# Mutating a helical minibinder against a PTS IIA subunit

The starting design was a 94-residue minibinder that laid its second and third helices against the target, PTS sugar transporter subunit IIA from *Bacillus safensis*. All structures and binding outcomes here came from computation, not experiment.

Target sequence: MLNDLLTEQTIKLHQTADTWQEAITKAAQPLLDQNAIKPSYVEAMIQSVHQNGPYIVIAPQVAIPHARPEDGVNKLSMTLMSFKQPISFSKDGKKQVRLVIVLAAIDSMSHLKALKQLTMLLSEEKRTKQLMEAEDLASVQKLIDQFSQV

Starting design: SREERERRQVALLRYLMDGAERAQKAFNAAAASRDESKYERAKRTAATVRELQRELAENRSEFTSYKLELMANVIKILLNELADDIEEFKRANQ

A model of the two together, with the target as the first chain:
């Protein structure tokens, strides 16, 4: 699943953003370019953070922005974007993020399956650090390919 | 420090135990809804929460603090999704 969703077109490394809203918007852009999501989905992800706080920060340095299928998902899709510098996702500065993984699912079954696979991928702190610090696409795809076969 | 790690682990376990009650309440609300597709969504989410809570309880001593916090945060995401669904059920049934 993950290696089908995370490709050359959806993995972007060493990007920059000044705000968490910009980080989410930039991380969603490859899905907009593919028409995998509508602009309303990007707005929904941002509003969810405003409404619920930065609950999408699931591990140190890692966020998984997402919203609901009815908010504007056309097909199951995902991006992985790393950032050169940490971006604060909280007003108090305690939620710093360098790795943003946007998840757009068309139904609850694919949503939960993708989230479970991401959780397992990120469950080893060393692997998460390797993903954040990776300098080329091949390194990221190798980590994902090894995991996605499970 | 060991004391700080133990406090965080106890807080995580308490949070996860409280999550089981929230998940059951969300499931009961979804079962009362006439929106069958949202019922199925909430049902799957609640079942996933219970699966993760059981996995965490069975493997607590084997998991690192990092993995415990990651799993707790994933459960928190799922509980927020359930809470959003419950709010929509309430509005739809008014």
């Amino acid at each position: 699943m993950l290696n089908d969703l995370l490709t050359e077109q959806t993995i972007k490394l060493h990007q920059t953003a000044d705000t968490w809203q910009e980080a989410i918007t930039k991380a969603a852009q490859p899905l907009l370019d593919q028409n995998a999501i509508k602009p309303s989905y990007v707005e929904a992800m941002i509003q969810s953070v405003h409404q619920n706080g930065p609950y999408i920060v699931i591990a140190p340095q890692v966020a998984i922005p997402h919203a609901r299928p009815e908010d504007g998902v056309n097909k199951l899709s995902m991006t992985l974007m790393s950032f050169k510098q940490p971006i604060s996702f909280s007003k108090d500065g305690k939620k710093q993020v360098r790795l943003v993984i946007v998840l757009a699912a068309i139904d609850s079954m694919s949503h939960l399956k993708a989230l479970k696979q991401l959780t397992m991928l990120l469950s080893e702190e060393k692997r998460t650090k390797q993903l954040m610090e990776a300098e080329d696409l091949a390194s990221v795809q190798k980590l994902i390919d090894q995991f996605s076969q499970v | 420090s060991r004391e700080e790690r133990e406090r965080r682990q106890v807080a995580l376990l308490r949070y996860l135990m409280d999550g089981a009650e929230r998940a059951q309440k969300a499931f009961n609300a979804a079962a009362a809804s006439r929106d069958e597709s949202k019922y199925e969504r909430a049902k799957r989410t609640a079942a996933t929460v219970r699966e993760l809570q059981r996995e965490l309880a069975e493997n607590r001593s084997e998991f690192t603090s990092y993995k415990l916090e990651l799993m707790a945060n994933v459960i928190k995401i799922l509980l927020n999704e359930l809470a959003d669904d419950i709010e929509e059920f309430k509005r739809a049934n008014q």

Helix 3 supplied most of the interface. Its Leu70, Val74, Ile77 and Leu78 covered a largely nonpolar target surface including Ile58, Leu115, Thr119 and Leu122. On either side, binder Tyr66 hydrogen-bonded to target Thr128 and the Leu122 backbone, and binder Glu81 to target His66 and His111. From helix 2, Arg41 and Glu51 formed salt bridges with target Glu70 and Lys116, respectively.

## Tryptophan in place of Tyr66, arginine in place of Glu88

Predicted binding was essentially unchanged, and the starting design stayed. Tryptophan kept tyrosine's packing and backbone hydrogen bond but lost the bond to target Thr128. Arginine gave up a salt bridge with target Arg68, while binder Asp84 gained one, possibly compensating.

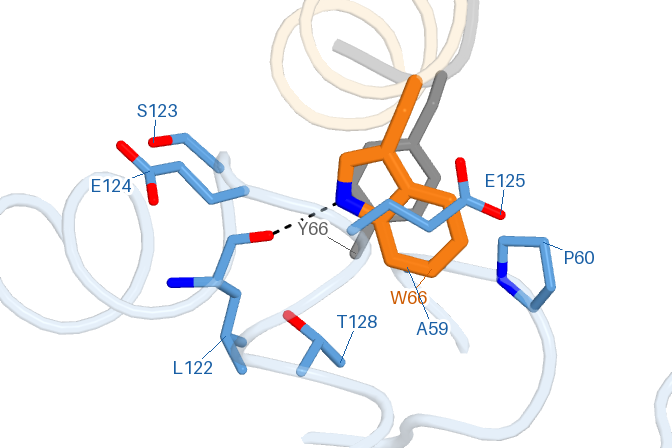
Tryptophan in place of Tyr66 near target Pro60, Leu122 and Thr128, with the old side chain gray, the new orange and target residues blue. Dashes in these pictures mark polar contacts in a single prediction; the discussion ignores those that don't recur across predictions.

## Leucine in place of Asn73, aspartate in place of Asn80

This mutant ranked far lower and could not be placed reliably. Binder Asn73 had hydrogen-bonded to the backbone of target Ile58, which a leucine side chain cannot do, and binder Asn80 had rested against target Tyr55. Either the missing bond or the added charge may have been responsible.

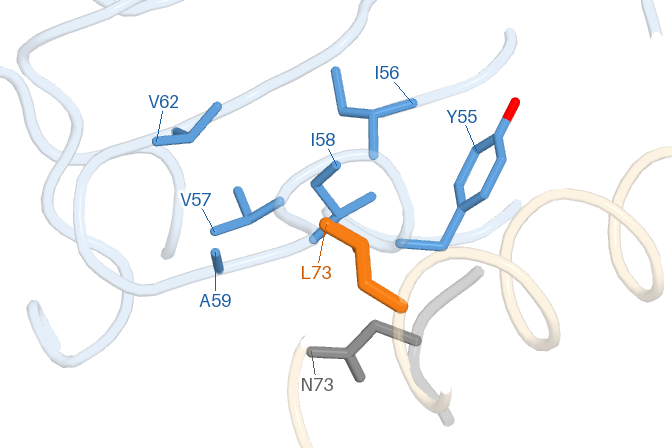
Leucine in place of Asn73, overlaid on the earlier pose, near target Tyr55 and Ile58.

## Isoleucine in place of Leu70, aspartate in place of Glu88

The pair ranked about level with the starting design and was not kept. Isoleucine remained against target Ile58 and Leu122, exchanging Thr119 for Ala59, while aspartate preserved the salt bridge to target Arg68. Conserving the chemistry apparently sufficed at both sites.

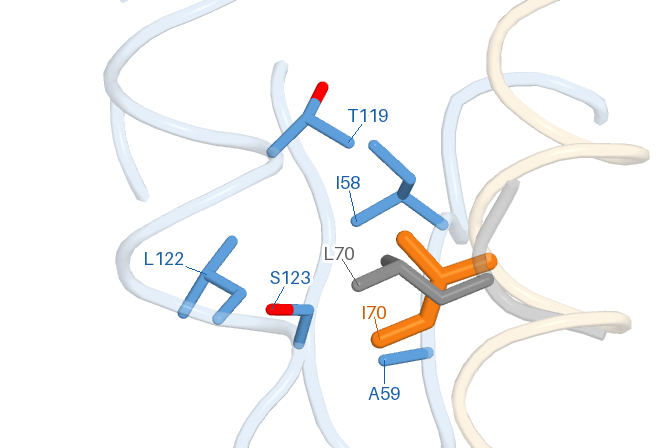
Isoleucine in place of Leu70 among target Ile58, Ala59 and Leu122.

## Proline in place of Asn80, isoleucine in place of Glu88

Predicted binding was greatly reduced, and no dependable pose emerged. Proline lacks the backbone amide hydrogen that a helix uses and may have distorted helix 3. Isoleucine also removed the charge that had paired with target Arg68, so the cause remained uncertain.

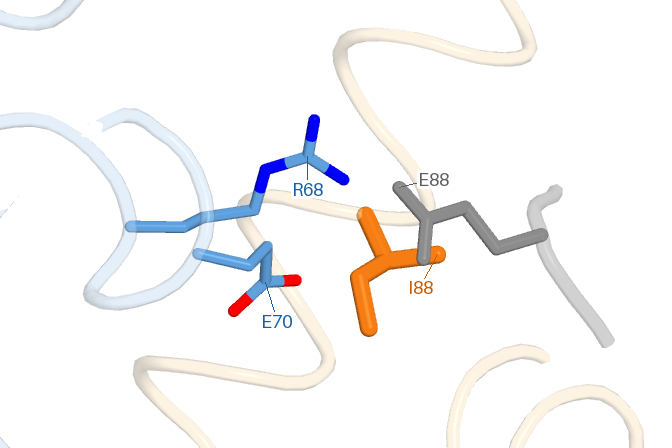
Isoleucine in place of Glu88, overlaid on the earlier pose, beside target Arg68 and Glu70.

## Lysine in place of Arg41, tyrosine in place of Glu51

These mutations were predicted to destabilize the complex. Neither new residue held a steady contact, so the salt bridges to target Glu70 and Lys116 disappeared. Binder Arg44 also lost its hydrogen bond to target Ser108, suggesting that helix 2 had loosened.

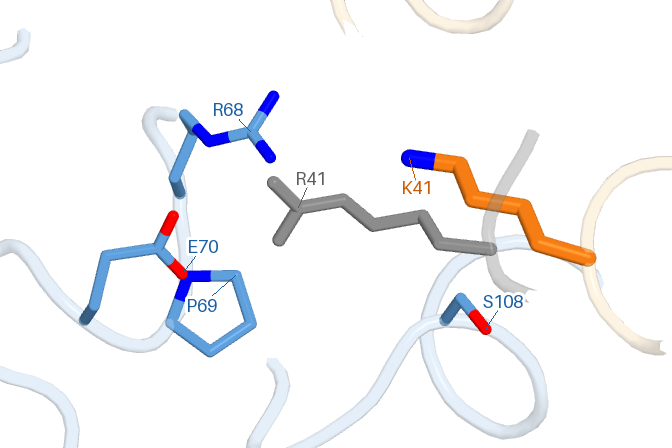
Lysine in place of Arg41, with target Arg68, Glu70 and Ser108.

## Aspartate in place of Glu69, glutamate in place of Ile77

The mutant was inferior by the score. Binder Glu69 had only grazed the target, whereas Ile77 had lain against target Tyr55, Ile58 and His66. The new glutamate hydrogen-bonded to that histidine but lost target Ile58. The bond probably did not repay the cost of bringing a charge into nonpolar surroundings.

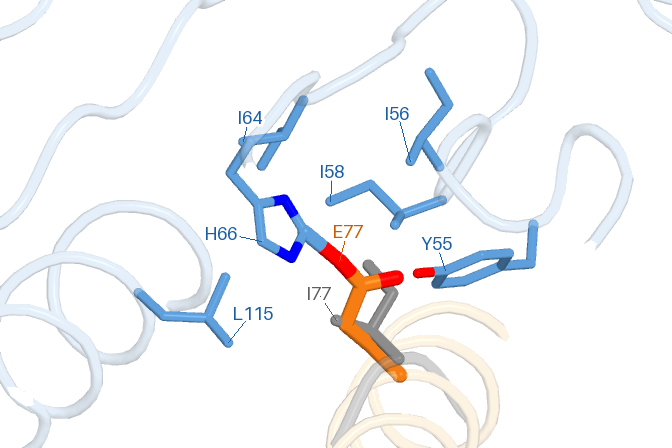
Glutamate in place of Ile77 among target Tyr55, Ile58 and His66.

## Serine in place of Thr48, lysine in place of Glu51

Predicted affinity was about the same, and neither mutation was retained. Serine still touched target Leu112. Lysine turned the salt bridge with target Lys116 into a meeting of like charges, so that bridge seemed to contribute little.

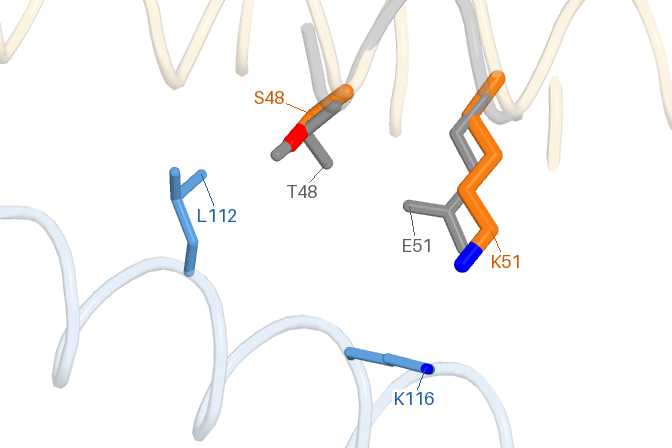
Serine in place of Thr48 and lysine in place of Glu51, with target Leu112 and Lys116.

## Methionine in place of Leu70, threonine in place of Val74

The ranking hardly moved, leaving the starting design in place. Flexible methionine kept leucine's contacts and also reached target Ala59. Threonine, similar in shape to valine, preserved the packing and hydrogen-bonded to target Thr119, perhaps offsetting the cost of burying its hydroxyl.

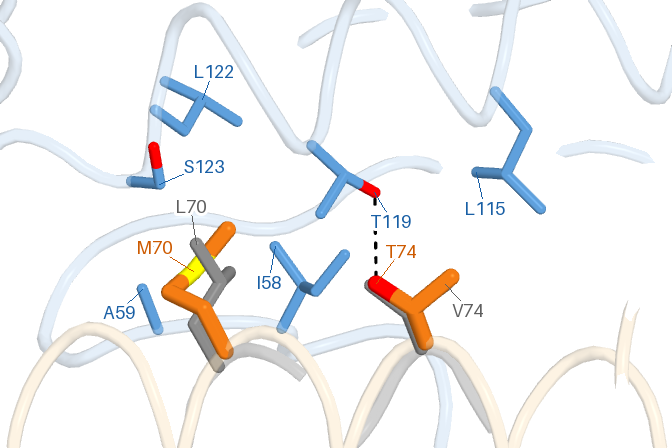
Methionine in place of Leu70 and threonine in place of Val74, near target Ile58, Leu115 and Thr119.

## Phenylalanine in place of Arg44, methionine in place of Tyr66

This mutant was far inferior by the score, and its placement was uncertain. Phenylalanine could not reproduce arginine's hydrogen bond to target Ser108. Methionine lacked the ring and hydroxyl with which tyrosine had engaged the target around Pro60 and Thr128. Either loss could have mattered.

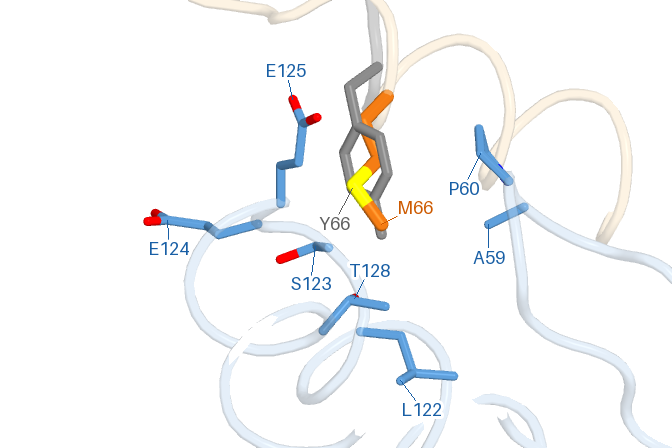
Methionine in place of Tyr66, with target Pro60, Leu122 and Thr128.

## Valine in place of Thr45, arginine in place of Glu88

Predicted binding was improved, and this became the best design so far. Valine made no steady contact, and arginine lay against target Arg68 despite their like charges. The pose shifted: helix 2 lost contacts with target Glu70 and Ser108, while Leu13 of binder helix 1 reached target Thr119 and Met120.

The same arginine had brought no gain alongside tryptophan, so the benefit may have depended on valine or on the combination. Local contacts did not explain it.

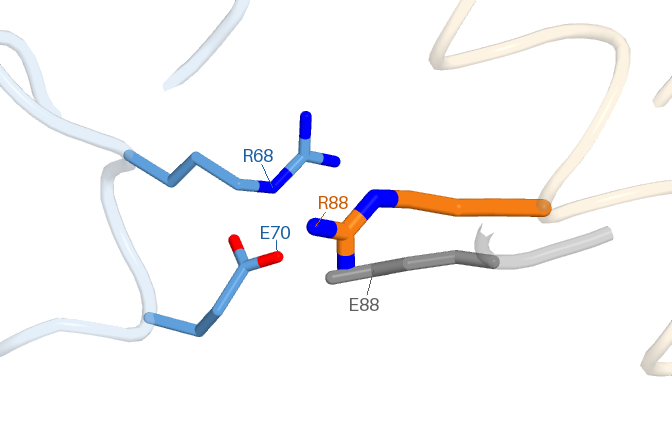
Arginine in place of Glu88 beside target Arg68 and Glu70.

## Glutamate in place of Arg2, isoleucine in place of Val10

The mutant ranked lower than the new best design so far. Binder position 2 had no steady contact before or after, and isoleucine merely brushed target Met120. Binder Val74 and Leu78 both lost their packing against target Leu115, suggesting an indirect effect.

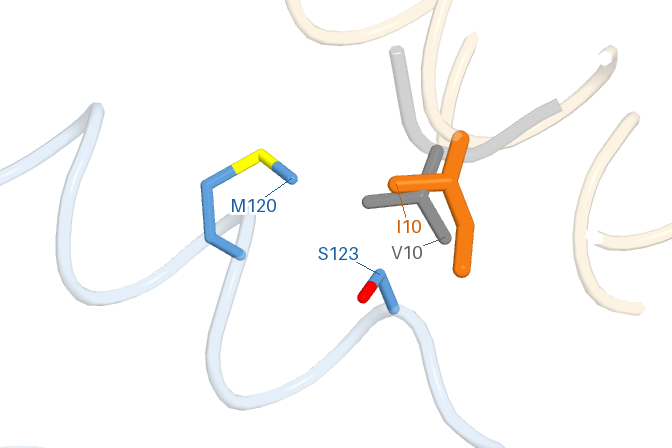
Isoleucine in place of Val10 near target Met120 and Ser123.

## Valine in place of Ala20, glutamate in place of Thr48

Predicted affinity was much higher, and both mutations were carried forward. Their own contacts offered little explanation: valine, like alanine, only grazed target Leu112, and position 48 had no steady partner before or after.

Elsewhere, binder Gln24 gained a hydrogen bond to target Ser108, binder Tyr66 and Lys67 met target Ser123, and binder Leu13 lost its recent contacts. The pair may have altered how the helices settled against the target.

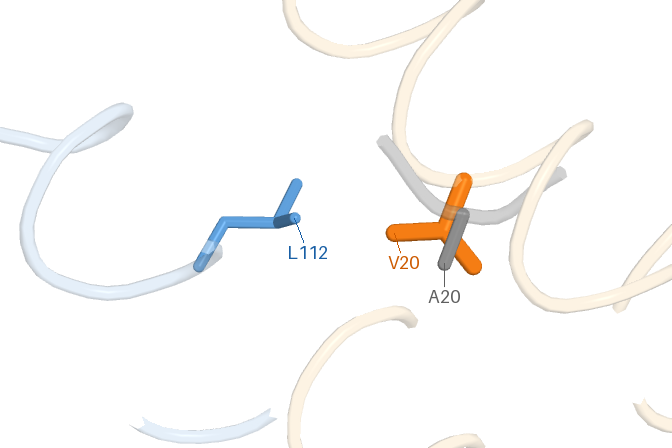
Valine in place of Ala20 beside target Leu112.

## Alanine in place of Met17, lysine in place of Glu69

This pair was predicted to destabilize the complex greatly. Alanine lost methionine's packing against target Lys116, while the new lysine stayed peripheral. Binder Glu21 lost its salt bridge to target Lys116, and binder Gln24 its hydrogen bond. Although binder Arg41 regained contacts, a weakened helix 1 interface was the likely cost.

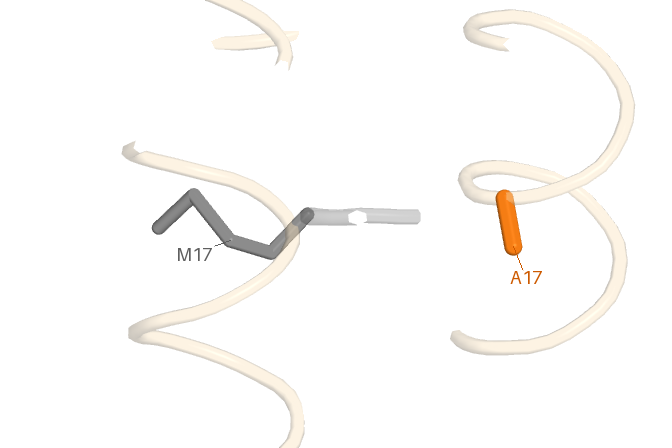
Alanine in place of Met17, with the old binder overlaid on the new pose and no target residue near enough to draw.

## Arginine in place of Lys67, phenylalanine in place of Met71

Predicted binding was reduced. Arginine preserved the salt bridge to target Glu124, and phenylalanine added packing against target Thr119 and Ser123. Binder Gln24 parted from target Leu112, but the contacts gave no clear reason for the decline.

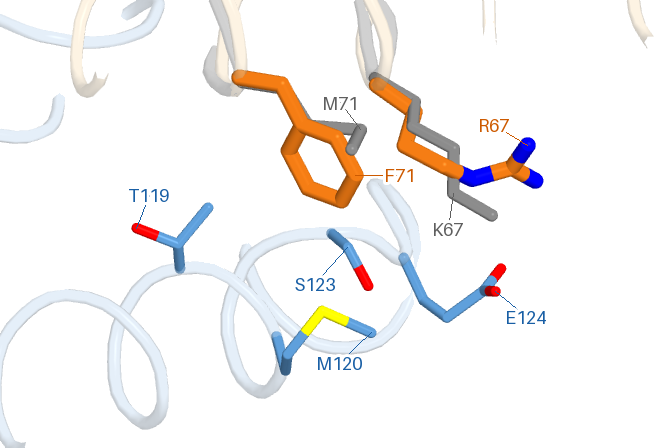
Arginine in place of Lys67 and phenylalanine in place of Met71, near target Thr119, Ser123 and Glu124.

## Glutamine in place of Leu70, asparagine in place of Leu78

Predicted affinity was lower. Glutamine hydrogen-bonded to the backbone of target Thr119, but asparagine no longer reached target Leu115, and binder Tyr66 and Glu81 lost hydrogen bonding to target Leu122 and His111, respectively. Polar amides probably suited this nonpolar surface less well than leucines.

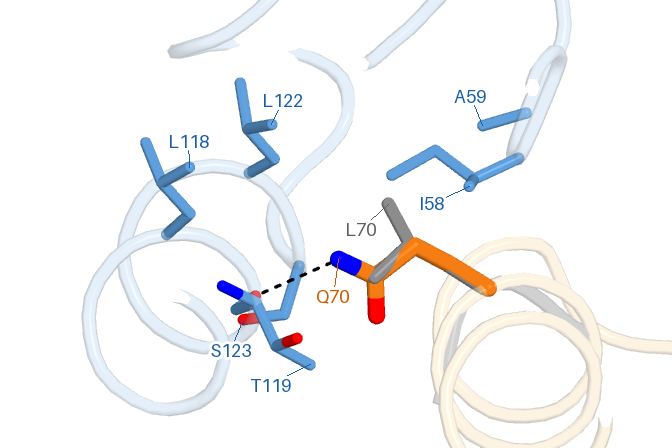
Glutamine in place of Leu70 among target Ile58, Thr119 and Leu122.

## Phenylalanine in place of both Leu70 and Leu78

The mutant ranked lower than the best design so far. The rings extended the packing to target Ser123 and His111, but binder Val74 lost target Ile58, and binder Glu81 lost its bond to that histidine. The extra bulk may have displaced useful neighbors.

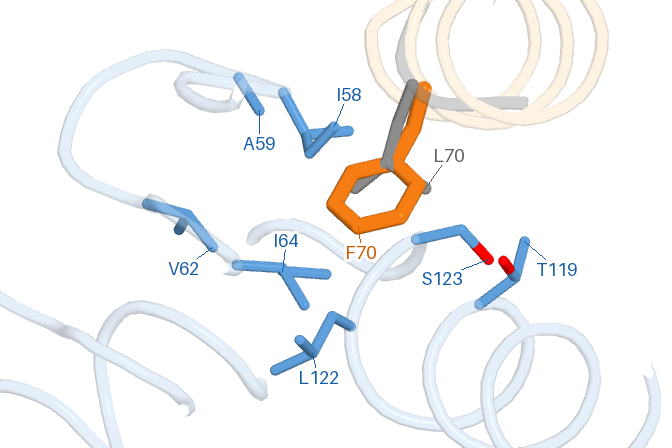
Phenylalanine in place of Leu70 among target Ile58, Leu122 and Ser123.

## Phenylalanine in place of Met71, methionine in place of Glu81

Predicted binding was about unchanged, and the pair was not adopted. Methionine touched target His111 but gave up glutamate's hydrogen bonds. Phenylalanine's packing against target Thr119, Met120 and Ser123 may have compensated, as may a new salt bridge from binder Asp84 to target Arg68.

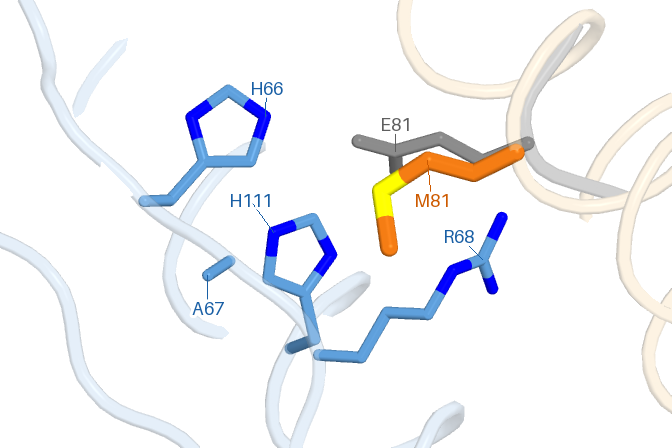
Methionine in place of Glu81 near target His66 and His111.

## The final design and what the target favored

The best design overall ranked far higher than the start and had a confidently predicted interface. It carried valine in place of both Ala20 and Thr45, glutamate in place of Thr48, and arginine in place of Glu88.

Final design: SREERERRQVALLRYLMDGVERAQKAFNAAAASRDESKYERAKRVAAEVRELQRELAENRSEFTSYKLELMANVIKILLNELADDIERFKRANQ

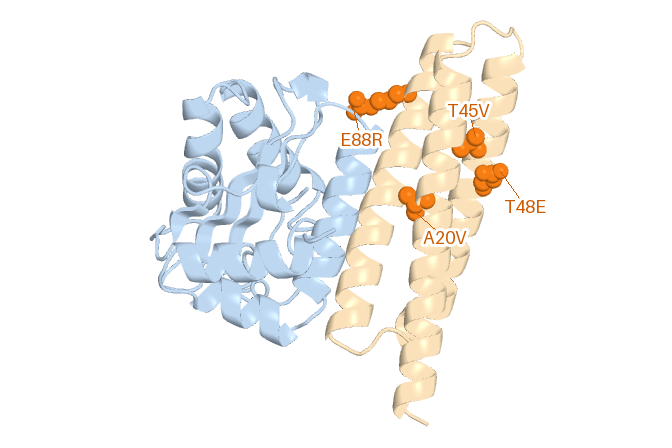
The final complex, with the target pale blue, the binder pale orange and the mutated side chains as orange spheres.

The predictions favored medium-sized, mostly nonpolar side chains at binder positions 70, 74, 77 and 78, covering target Tyr55, Ile58, Leu115 and Leu122. Around this core, they favored retaining a hydrogen-bonding aromatic at binder position 66 and asparagines at 73 and 80. Charged residues lined the edges, where binder Lys67, Asp85 and Arg88 paired with target Glu124, Arg68 and Glu70, respectively.

The preferred pose drew its remaining support from helix 1 rather than helix 2. Binder Met17 and Glu21 offered packing and opposite charge to target Lys116, while the amides of binder Gln24 and Asn28 hydrogen-bonded to target Ser108.

The predictions disfavored charges, amides or bulky rings in the core, proline within helix 3, and shortening binder Met17. Because the mutations came in pairs, each of these preferences remained an inference.